Side-chain choices in a nanobody against a bacterial CBS domain-containing protein

The target is a bacterial CBS domain-containing protein, or possibly one domain of it: MMLSTTVTVRQILEQKGTAAHAVAPTVSVLDALTLMAKQDIGSVLVIENERLVGIFTERDYARKLALKGLTSRDATVGDLMTPNVCTVTPTHTIEAVMNIMTENRFRHLPVVEHGRIAGIVTIGDVVKAVIDLQEKTINHLSNYIAGDLTT

The starting binder is a nanobody: EVQLVESGGGLVQPGGSLRLSCAASGFTFSNFGMGWFRQAPGQEREFVAWISGNGGSTDYSDSAKGRFTISRDNAKNTVYLQMNSLKPEDTGVYFCAAYGYRPVGPTFEQREYWGQGTQVTVSS

Predicted complex (target, then binder):
């Protein structure tokens, strides 16, 4: 475990919260999008037969619906979801998460630790964490400079 | 109903080896990640090892890394823990575990399934 300025997924979830929403793959795309709009979220987990089977994102909708010739009323989450999702653990660093997202072109990753779902981390969460870390560093440097000048 | 039955525990000298087995029934085994946890008397149950449903990912506690190997046979609905270079501090009851997920409205419920445990005793 790194002890210095490295931000982990656990720290992101502590700020963001650990809530995650889920639907069955048989849920219509329209109903899933309605849930996502109501909850102001960009993704939901997909659970079938007590197993995490995928993730459904607004990007899945935007990219896949028209290409499959389906309407949002007729398509299911199972038709459009990202199956067999790559997951991360709470101990992953934001650097590791960014590498996974870049290599696999994912913007949303489920967080799982020893079989327990702990939440979802997004590229937006990672960006916010980087910005917050930079602000913290600037404040520490500013305080050091201010303290040095007053003594 | 879901059942997890551990076997293979026993008494062994330090430096010895044991292979634990956990036979699972009552669910589609390949859909579930499986784990091993242990509990010494007077201690909290602690994580030992975990393996994904398809066997492609594993995780180990620091104390298990390098000495223990988790594996699974999905045709036999069985998960294994090969324990090598055993130490007295490995003594405890070893439990098999599985986690399931069920959608509930706009969220989900995590369900935990545990075996009854098998005793491992490492003594000189």
């Amino acid at each position: 475990m790194m002890l210095s300025t490295t931000v982990t997924v656990r720290q992101i979830l502590e700020q963001k919260g650990t809530a995650a929403h889920a639907v069955a793959p048989t849920v219509s795309v329209l109903d899933a999008l309605t849930l996502m709009a109501k909850q102001d979220i960009g993704s939901v987990l997909v659970i079938e037969n007590e197993r995490l089977v995928g993730i459904f994102t607004e990007r899945d909708y935007a990219r896949k619906l028209a290409l499959k010739g389906l309407t949002s009323r007729d398509a299911t989450v199972g038709d459009l979801m990202t199956p067999n999702v790559c997951t991360v653990t709470p101990t992953h660093t934001i650097e590791a998460v960014m590498n996974i997202m870049t290599e696999n072109r994912f913007r949303h990753l489920p967080v799982v630790e020893h079989g327990r779902i702990a939440g979802i981390v997004t590229i937006g969460d990672v960006v916010k964490a980087v910005i917050d870390l930079q602000e913290k560093t600037i404040n520490h440097l500013s305080n050091y400079i201010a303290g040095d000048l007053t003594t | 109903e879901v059942q997890l039955v551990e076997s293979g525990g026993g008494l062994v000298q330090p430096g010895g080896s044991l292979r634990l087995s956990c036979a699972a029934s009552g669910f589609t085994f390949s859909n579930f990640g499986m784990g091993w946890f242990r509990q010494a008397p007077g201690q909290e149950r602690e994580f030992v090892a975990w393996i994904s449903g398809n066997g492609g990912s594993t995780d180990y506690s620091d104390s298990a890394k390098g000495r223990f190997t988790i594996s699974r046979d999905n045709a036999k609905n069985t998960v294994y823990l090969q324990m090598n270079s055993l130490k007295p501090e490995d003594t405890g009851v070893y439990f098999c575990a599985a986690y399931g997920y069920r959608p509930v409205g706009p969220t989900f419920e995590q369900r935990e399934y545990w075996g009854q445990g098998t005793q491992v005793t490492v003594s000189s």

Numbering runs sequentially along each chain, without an antibody numbering scheme. None of these binders has been made or assayed; all structures and outcomes are computed.

The site combines a nonpolar patch on the target (A20, A22, V23, A24, L45, I47 and I117) with polar residues, including E50, H114 and R116. At the start, the nanobody's CDR3 lies over the patch, CDR1 meets target E50 and R51, and CDR2 and framework F47 meet target H114. Each design is made from, and compared with, the best so far, called the incumbent. Mutations are always in the binder.

F108I replaces a CDR3 phenylalanine that rests on target A20, A22, I47 and I117. The mutation is predicted to be advantageous and is kept. The isoleucine touches target A22, V23, A24 and I47, and its backbone hydrogen-bonds to that of A22. A smaller hydrophobic side chain may let the loop settle closer to the strand.

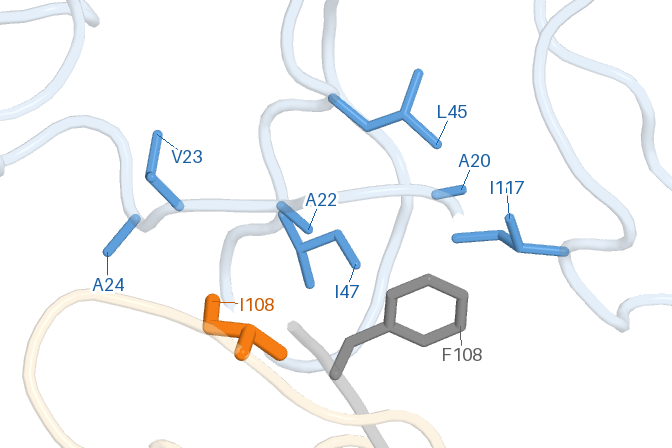
F108I beside target A20, A22, V23, A24, I47 and I117, with the old side chain gray, the new one orange and target residues blue. In every panel, a dashed line is a polar contact in that particular model; the text follows the consensus of the predictions, so the two can differ.

P106G changes a CDR3 proline that, in the incumbent, only grazes target A22, V23 and V27. Predicted binding is stronger, and this design becomes the incumbent. The glycine makes a backbone-to-backbone hydrogen bond with target A22, and binder P103 reaches target A24, although binder D59 loses its hydrogen bond to target H114. Proline restricts the backbone and lacks an amide hydrogen, so replacing it probably eases pairing with the strand.

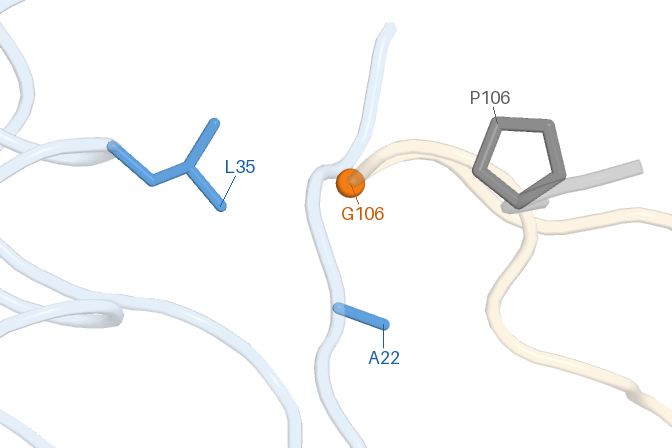
P106G near target A22 and L35, with the old binder laid onto the new pose.

Q110W puts tryptophan where a CDR3 glutamine touches target I117 and hydrogen-bonds to its backbone. The calculation strongly disfavors it and finds no reliable bound arrangement. The large ring may not fit here, but there are no new contacts to confirm that.

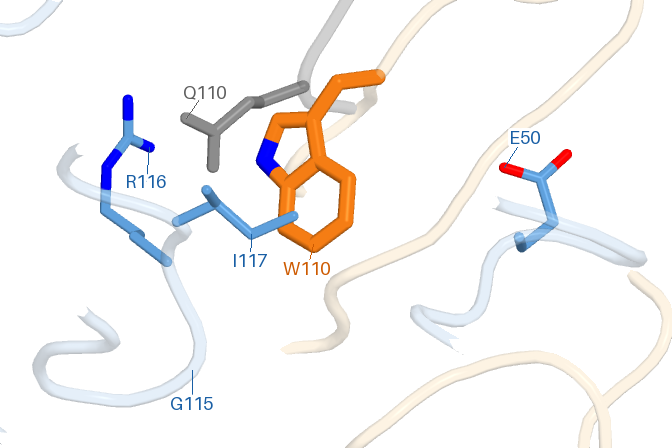
Q110W laid onto the earlier pose, near target E50, G115, R116 and I117.

G106E adds an acidic side chain to the glycine paired with target A22. Predicted affinity decreases. The backbone bond is gone, binder P103 leaves target A24, and the glutamate sits near target D31. Repulsion between the two acids is a likely cause.

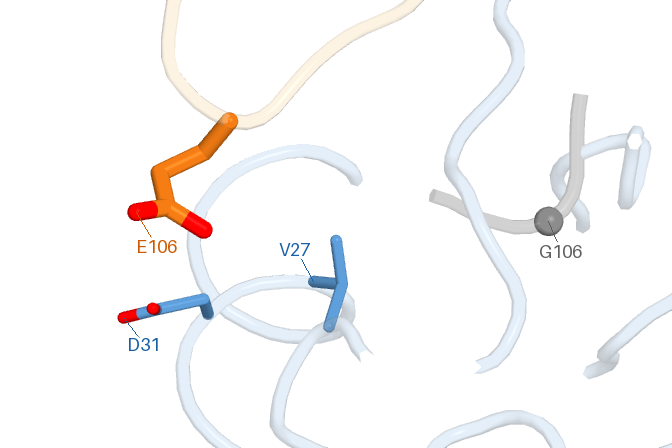
G106E near target V27 and D31, with the old binder laid onto the new pose.

I108R exchanges the isoleucine, which now lies against target A20, A22, I47 and I117, for arginine. This is predicted to be very damaging, and the binder can no longer be placed with confidence. A patch that accommodates phenylalanine or isoleucine probably offers a buried charge little compensation for losing water.

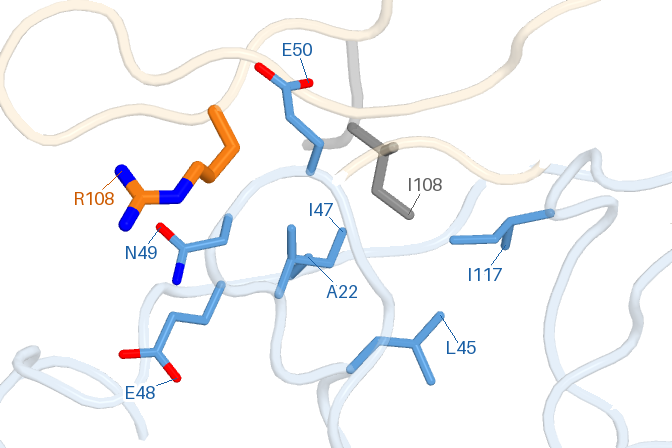
I108R laid onto the earlier pose, near target A22, L45, I47, E50 and I117.

P103L alters a CDR3 proline seated on target A22, V23, A24 and I47. The design is predicted to bind more weakly. Leucine touches the same residues, but contacts shift elsewhere: binder N31 leaves target E50 while gaining contacts with N49 and R51, and binder Y101 loses a backbone hydrogen bond to E50. The longer side chain may nudge the binder out of its earlier fit.

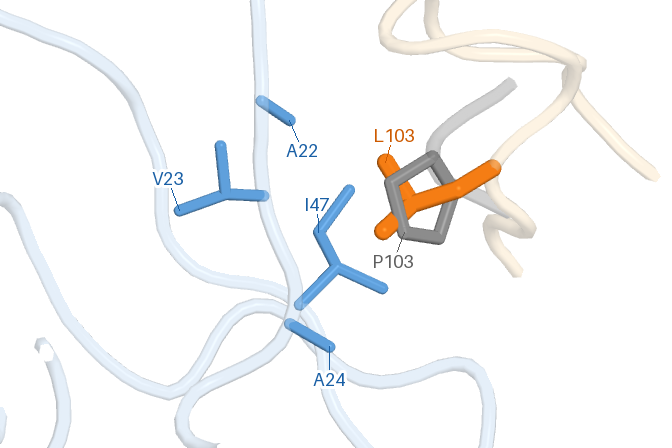
P103L against target A22, V23, A24 and I47.

Q110E turns the glutamine that hydrogen-bonds to the backbone of target I117 into an acid of similar size. The calculation favors it, making this the new incumbent. The glutamate gives up I117 and only brushes target R116, while binder D59 regains its bond to target H114. Attraction to the positive R116 may help, though the direct contacts do not clearly explain the gain.

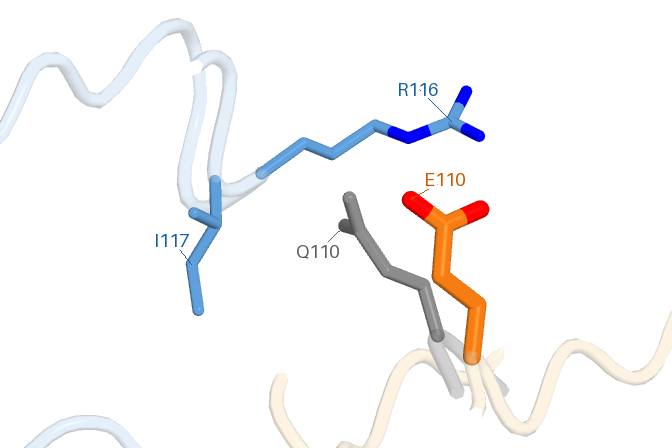
Q110E beside target R116 and I117.

R111K swaps one base for another at a CDR3 position that leans on target E50 and forms a salt bridge with it. Predicted binding is weaker. Lysine keeps the bridge but loses the packing, which suggests that arginine's broad guanidinium group supplies useful surface as well as charge.

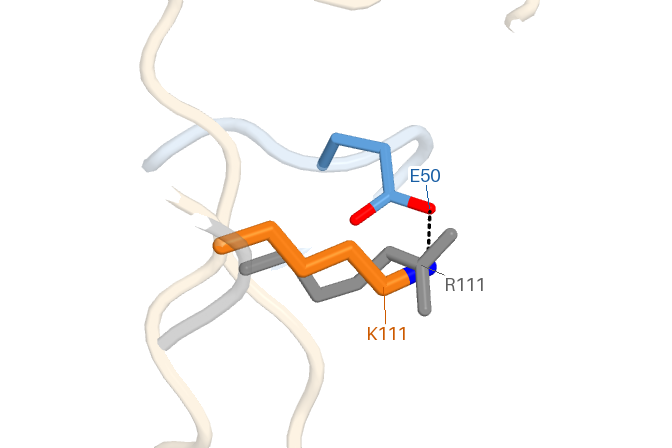
R111K beside target E50.

P103R replaces the proline on target A22, V23, A24 and I47 with arginine. Predicted affinity decreases sharply, and no dependable complex emerges. Arginine is longer even than leucine and adds a charge, both probably ill suited to this nonpolar surface.

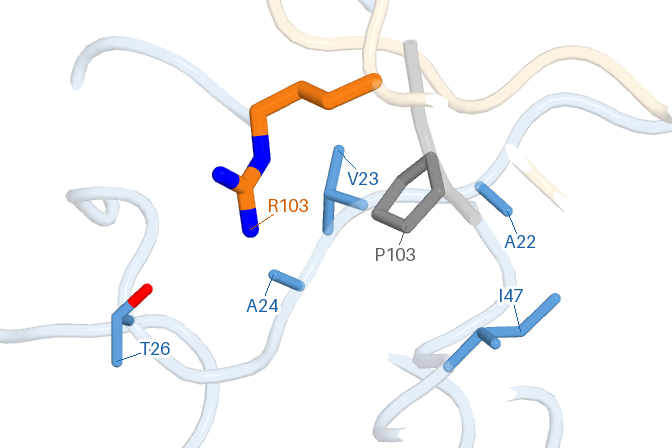
P103R near target A22, V23, A24, T26 and I47.

In CDR2, W50L changes a tryptophan that covers target H114 and G115. The design is predicted to bind far more weakly. Leucine retains only H114, and the binder shifts on the target. The wide, flat ring seems to brace this target loop in a way that hydrophobicity alone cannot.

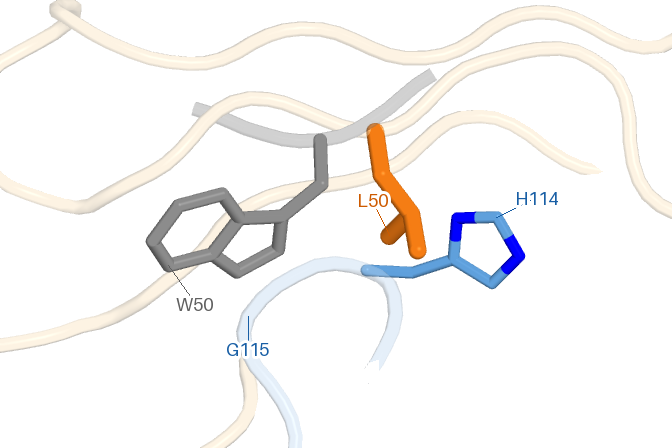
W50L beside target H114 and G115.

P103V tries valine in place of the proline contacting target A22, V23, A24 and I47. It is predicted to be tolerated, with essentially no change, so the incumbent stays. Valine misses A24 but keeps the rest, while binder T107 gains contact with target H21 and binder I108 pairs with the backbone of target A20. Taken with leucine and arginine, this suggests a need for compact nonpolar bulk more than for proline's ring.

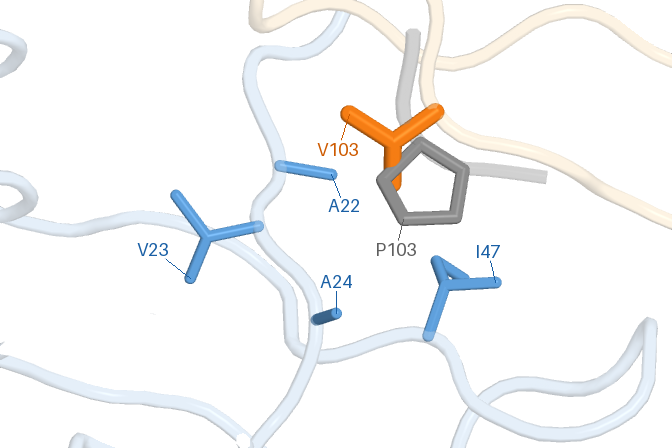
P103V against target A22, V23, A24 and I47.

R102H replaces another CDR3 arginine that rests on target E50 and makes a salt bridge to it. The mutation is disfavored by the calculation. Histidine hardly reaches E50, and being shorter and mostly neutral, it is presumably a poor partner for the carboxylate.

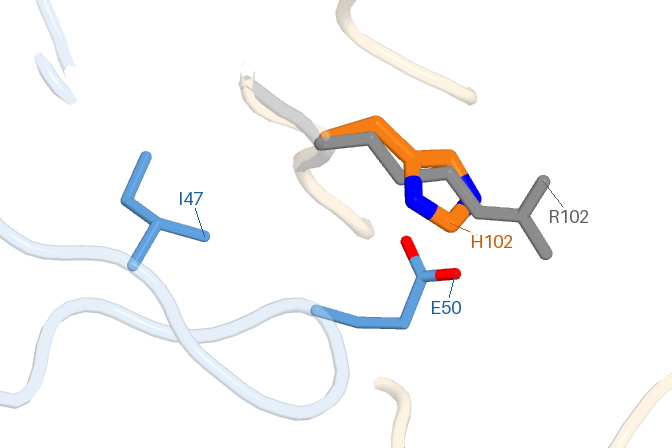
R102H near target I47 and E50.

Y101R changes a CDR3 tyrosine that touches target I47, E50, R116 and I117, with backbone hydrogen bonds to E50 and a hydrogen bond to the backbone of I117. Predicted binding is much weaker, and the model settles on no trustworthy pose. Tyrosine probably links the nonpolar and polar parts of the site in a way that a flexible, charged chain cannot.

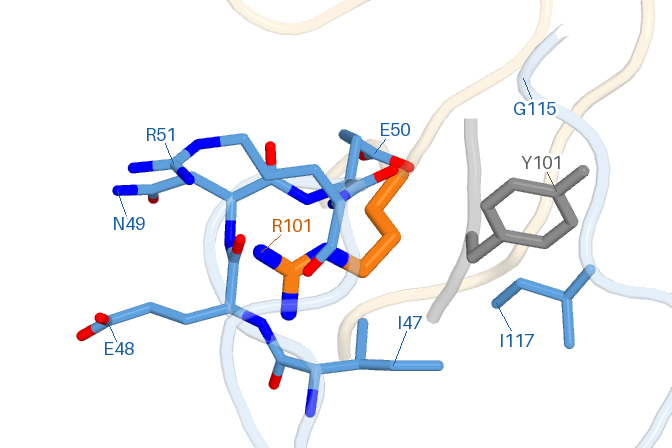
Y101R laid onto the earlier pose, near target I47, E50, R51, G115 and I117.

D59H substitutes histidine for the CDR2 aspartate that hydrogen-bonds to target H114. It is predicted to be highly damaging, and the bound arrangement becomes uncertain. Loss of the carboxylate, added bulk or both could be responsible.

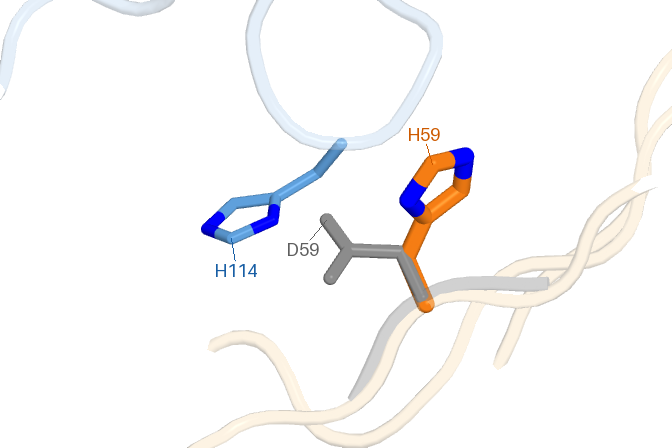
D59H laid onto the earlier pose, beside target H114.

D59S puts serine in place of that same partner of target H114. Predicted affinity again decreases greatly. Serine makes no consistent target contact, and binder Y101 loses its packing and a backbone hydrogen bond with target E50. Since a small replacement also fares badly, the aspartate's own reach and charge appear to matter.

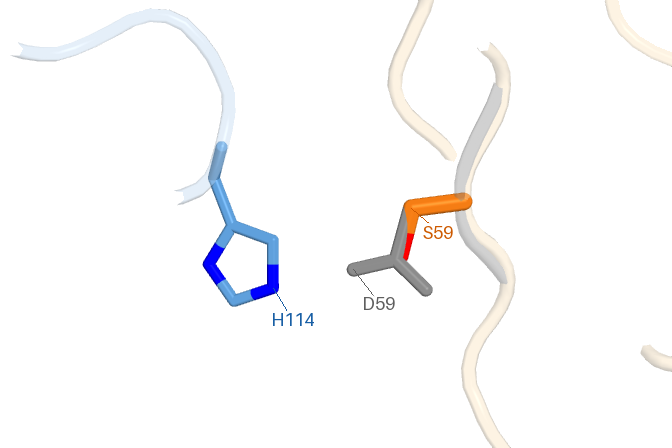
D59S beside target H114, with the old binder laid onto the new pose.

Y99Q replaces a CDR3 tyrosine lying against target R116. The calculation heavily disfavors this design and yields no convincing complex. Aromatic rings make good surfaces for arginine to rest on, and glutamine probably cannot serve that role.

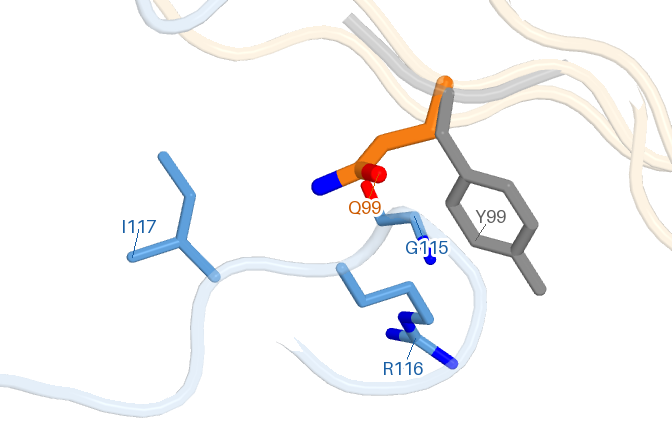
Y99Q laid onto the earlier pose, near target G115, R116 and I117.

G106I adds a branched hydrophobic side chain to the glycine paired with target A22. Predicted binding is about the same, and the incumbent is retained. Isoleucine preserves the backbone bond and adds contacts with target H21, L35, M36, Q39 and V44, without net benefit. The pairing seems to be what counts, since glycine and isoleucine make it while proline and glutamate do not.

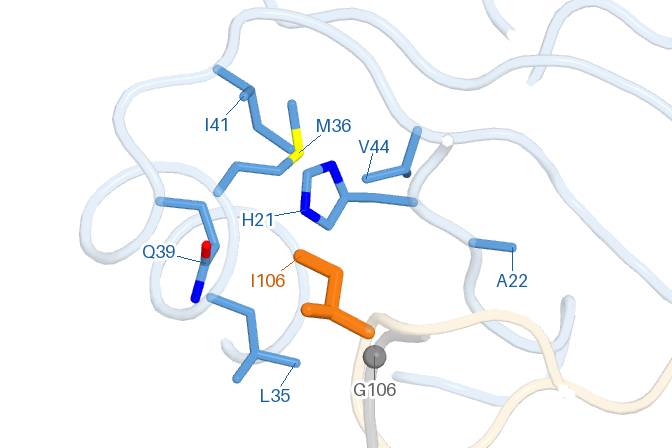
G106I among target H21, A22, L35, M36, Q39 and V44.

G100E places glutamate at a CDR3 glycine that only skims target E50. The design is predicted to bind much more weakly. The new acid presses against E50, binder N31 loses target N49 and E50, and binder Y101 loses a backbone hydrogen bond to E50. Repulsion, perhaps with crowding, likely disturbs this cluster.

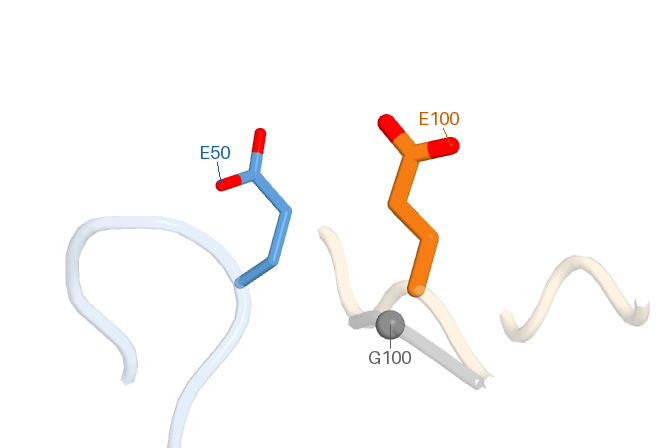
G100E beside target E50.

The best design overall carries F108I, P106G and Q110E: EVQLVESGGGLVQPGGSLRLSCAASGFTFSNFGMGWFRQAPGQEREFVAWISGNGGSTDYSDSAKGRFTISRDNAKNTVYLQMNSLKPEDTGVYFCAAYGYRPVGGTIEEREYWGQGTQVTVSS

It is predicted to bind far more tightly than the start, although its interface is modelled with only moderate confidence.

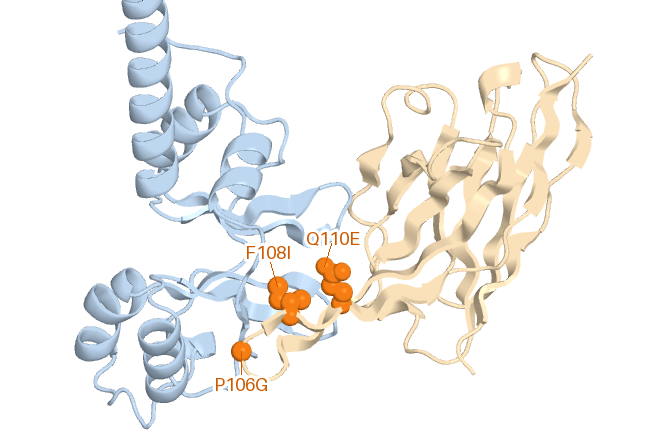
The final complex, with the target pale blue, the binder pale orange and the side chains that differ from the start as orange spheres.

Against this target, the predictions favor a CDR3 that meets the nonpolar patch with compact hydrophobic side chains: isoleucine at 108, and proline or valine at 103. Binder position 106 does best with a residue whose backbone pairs with target A22, whether glycine or isoleucine. The binder's aromatics appear to carry much of the remaining interface, with Y101 spanning target I47, E50 and I117, Y99 on target R116, and W50 over target H114 and G115.

Around these contacts, the predictions favor binder aspartate at 59 for target H114, arginines at 102 and 111 for target E50, and glutamate at 110 near target R116. They disfavor acids at binder positions 100 and 106, which face target acids, along with proline at 106, leucine at 103, tryptophan at 110, and arginine at 101, 103 or 108, where it would meet nonpolar surface.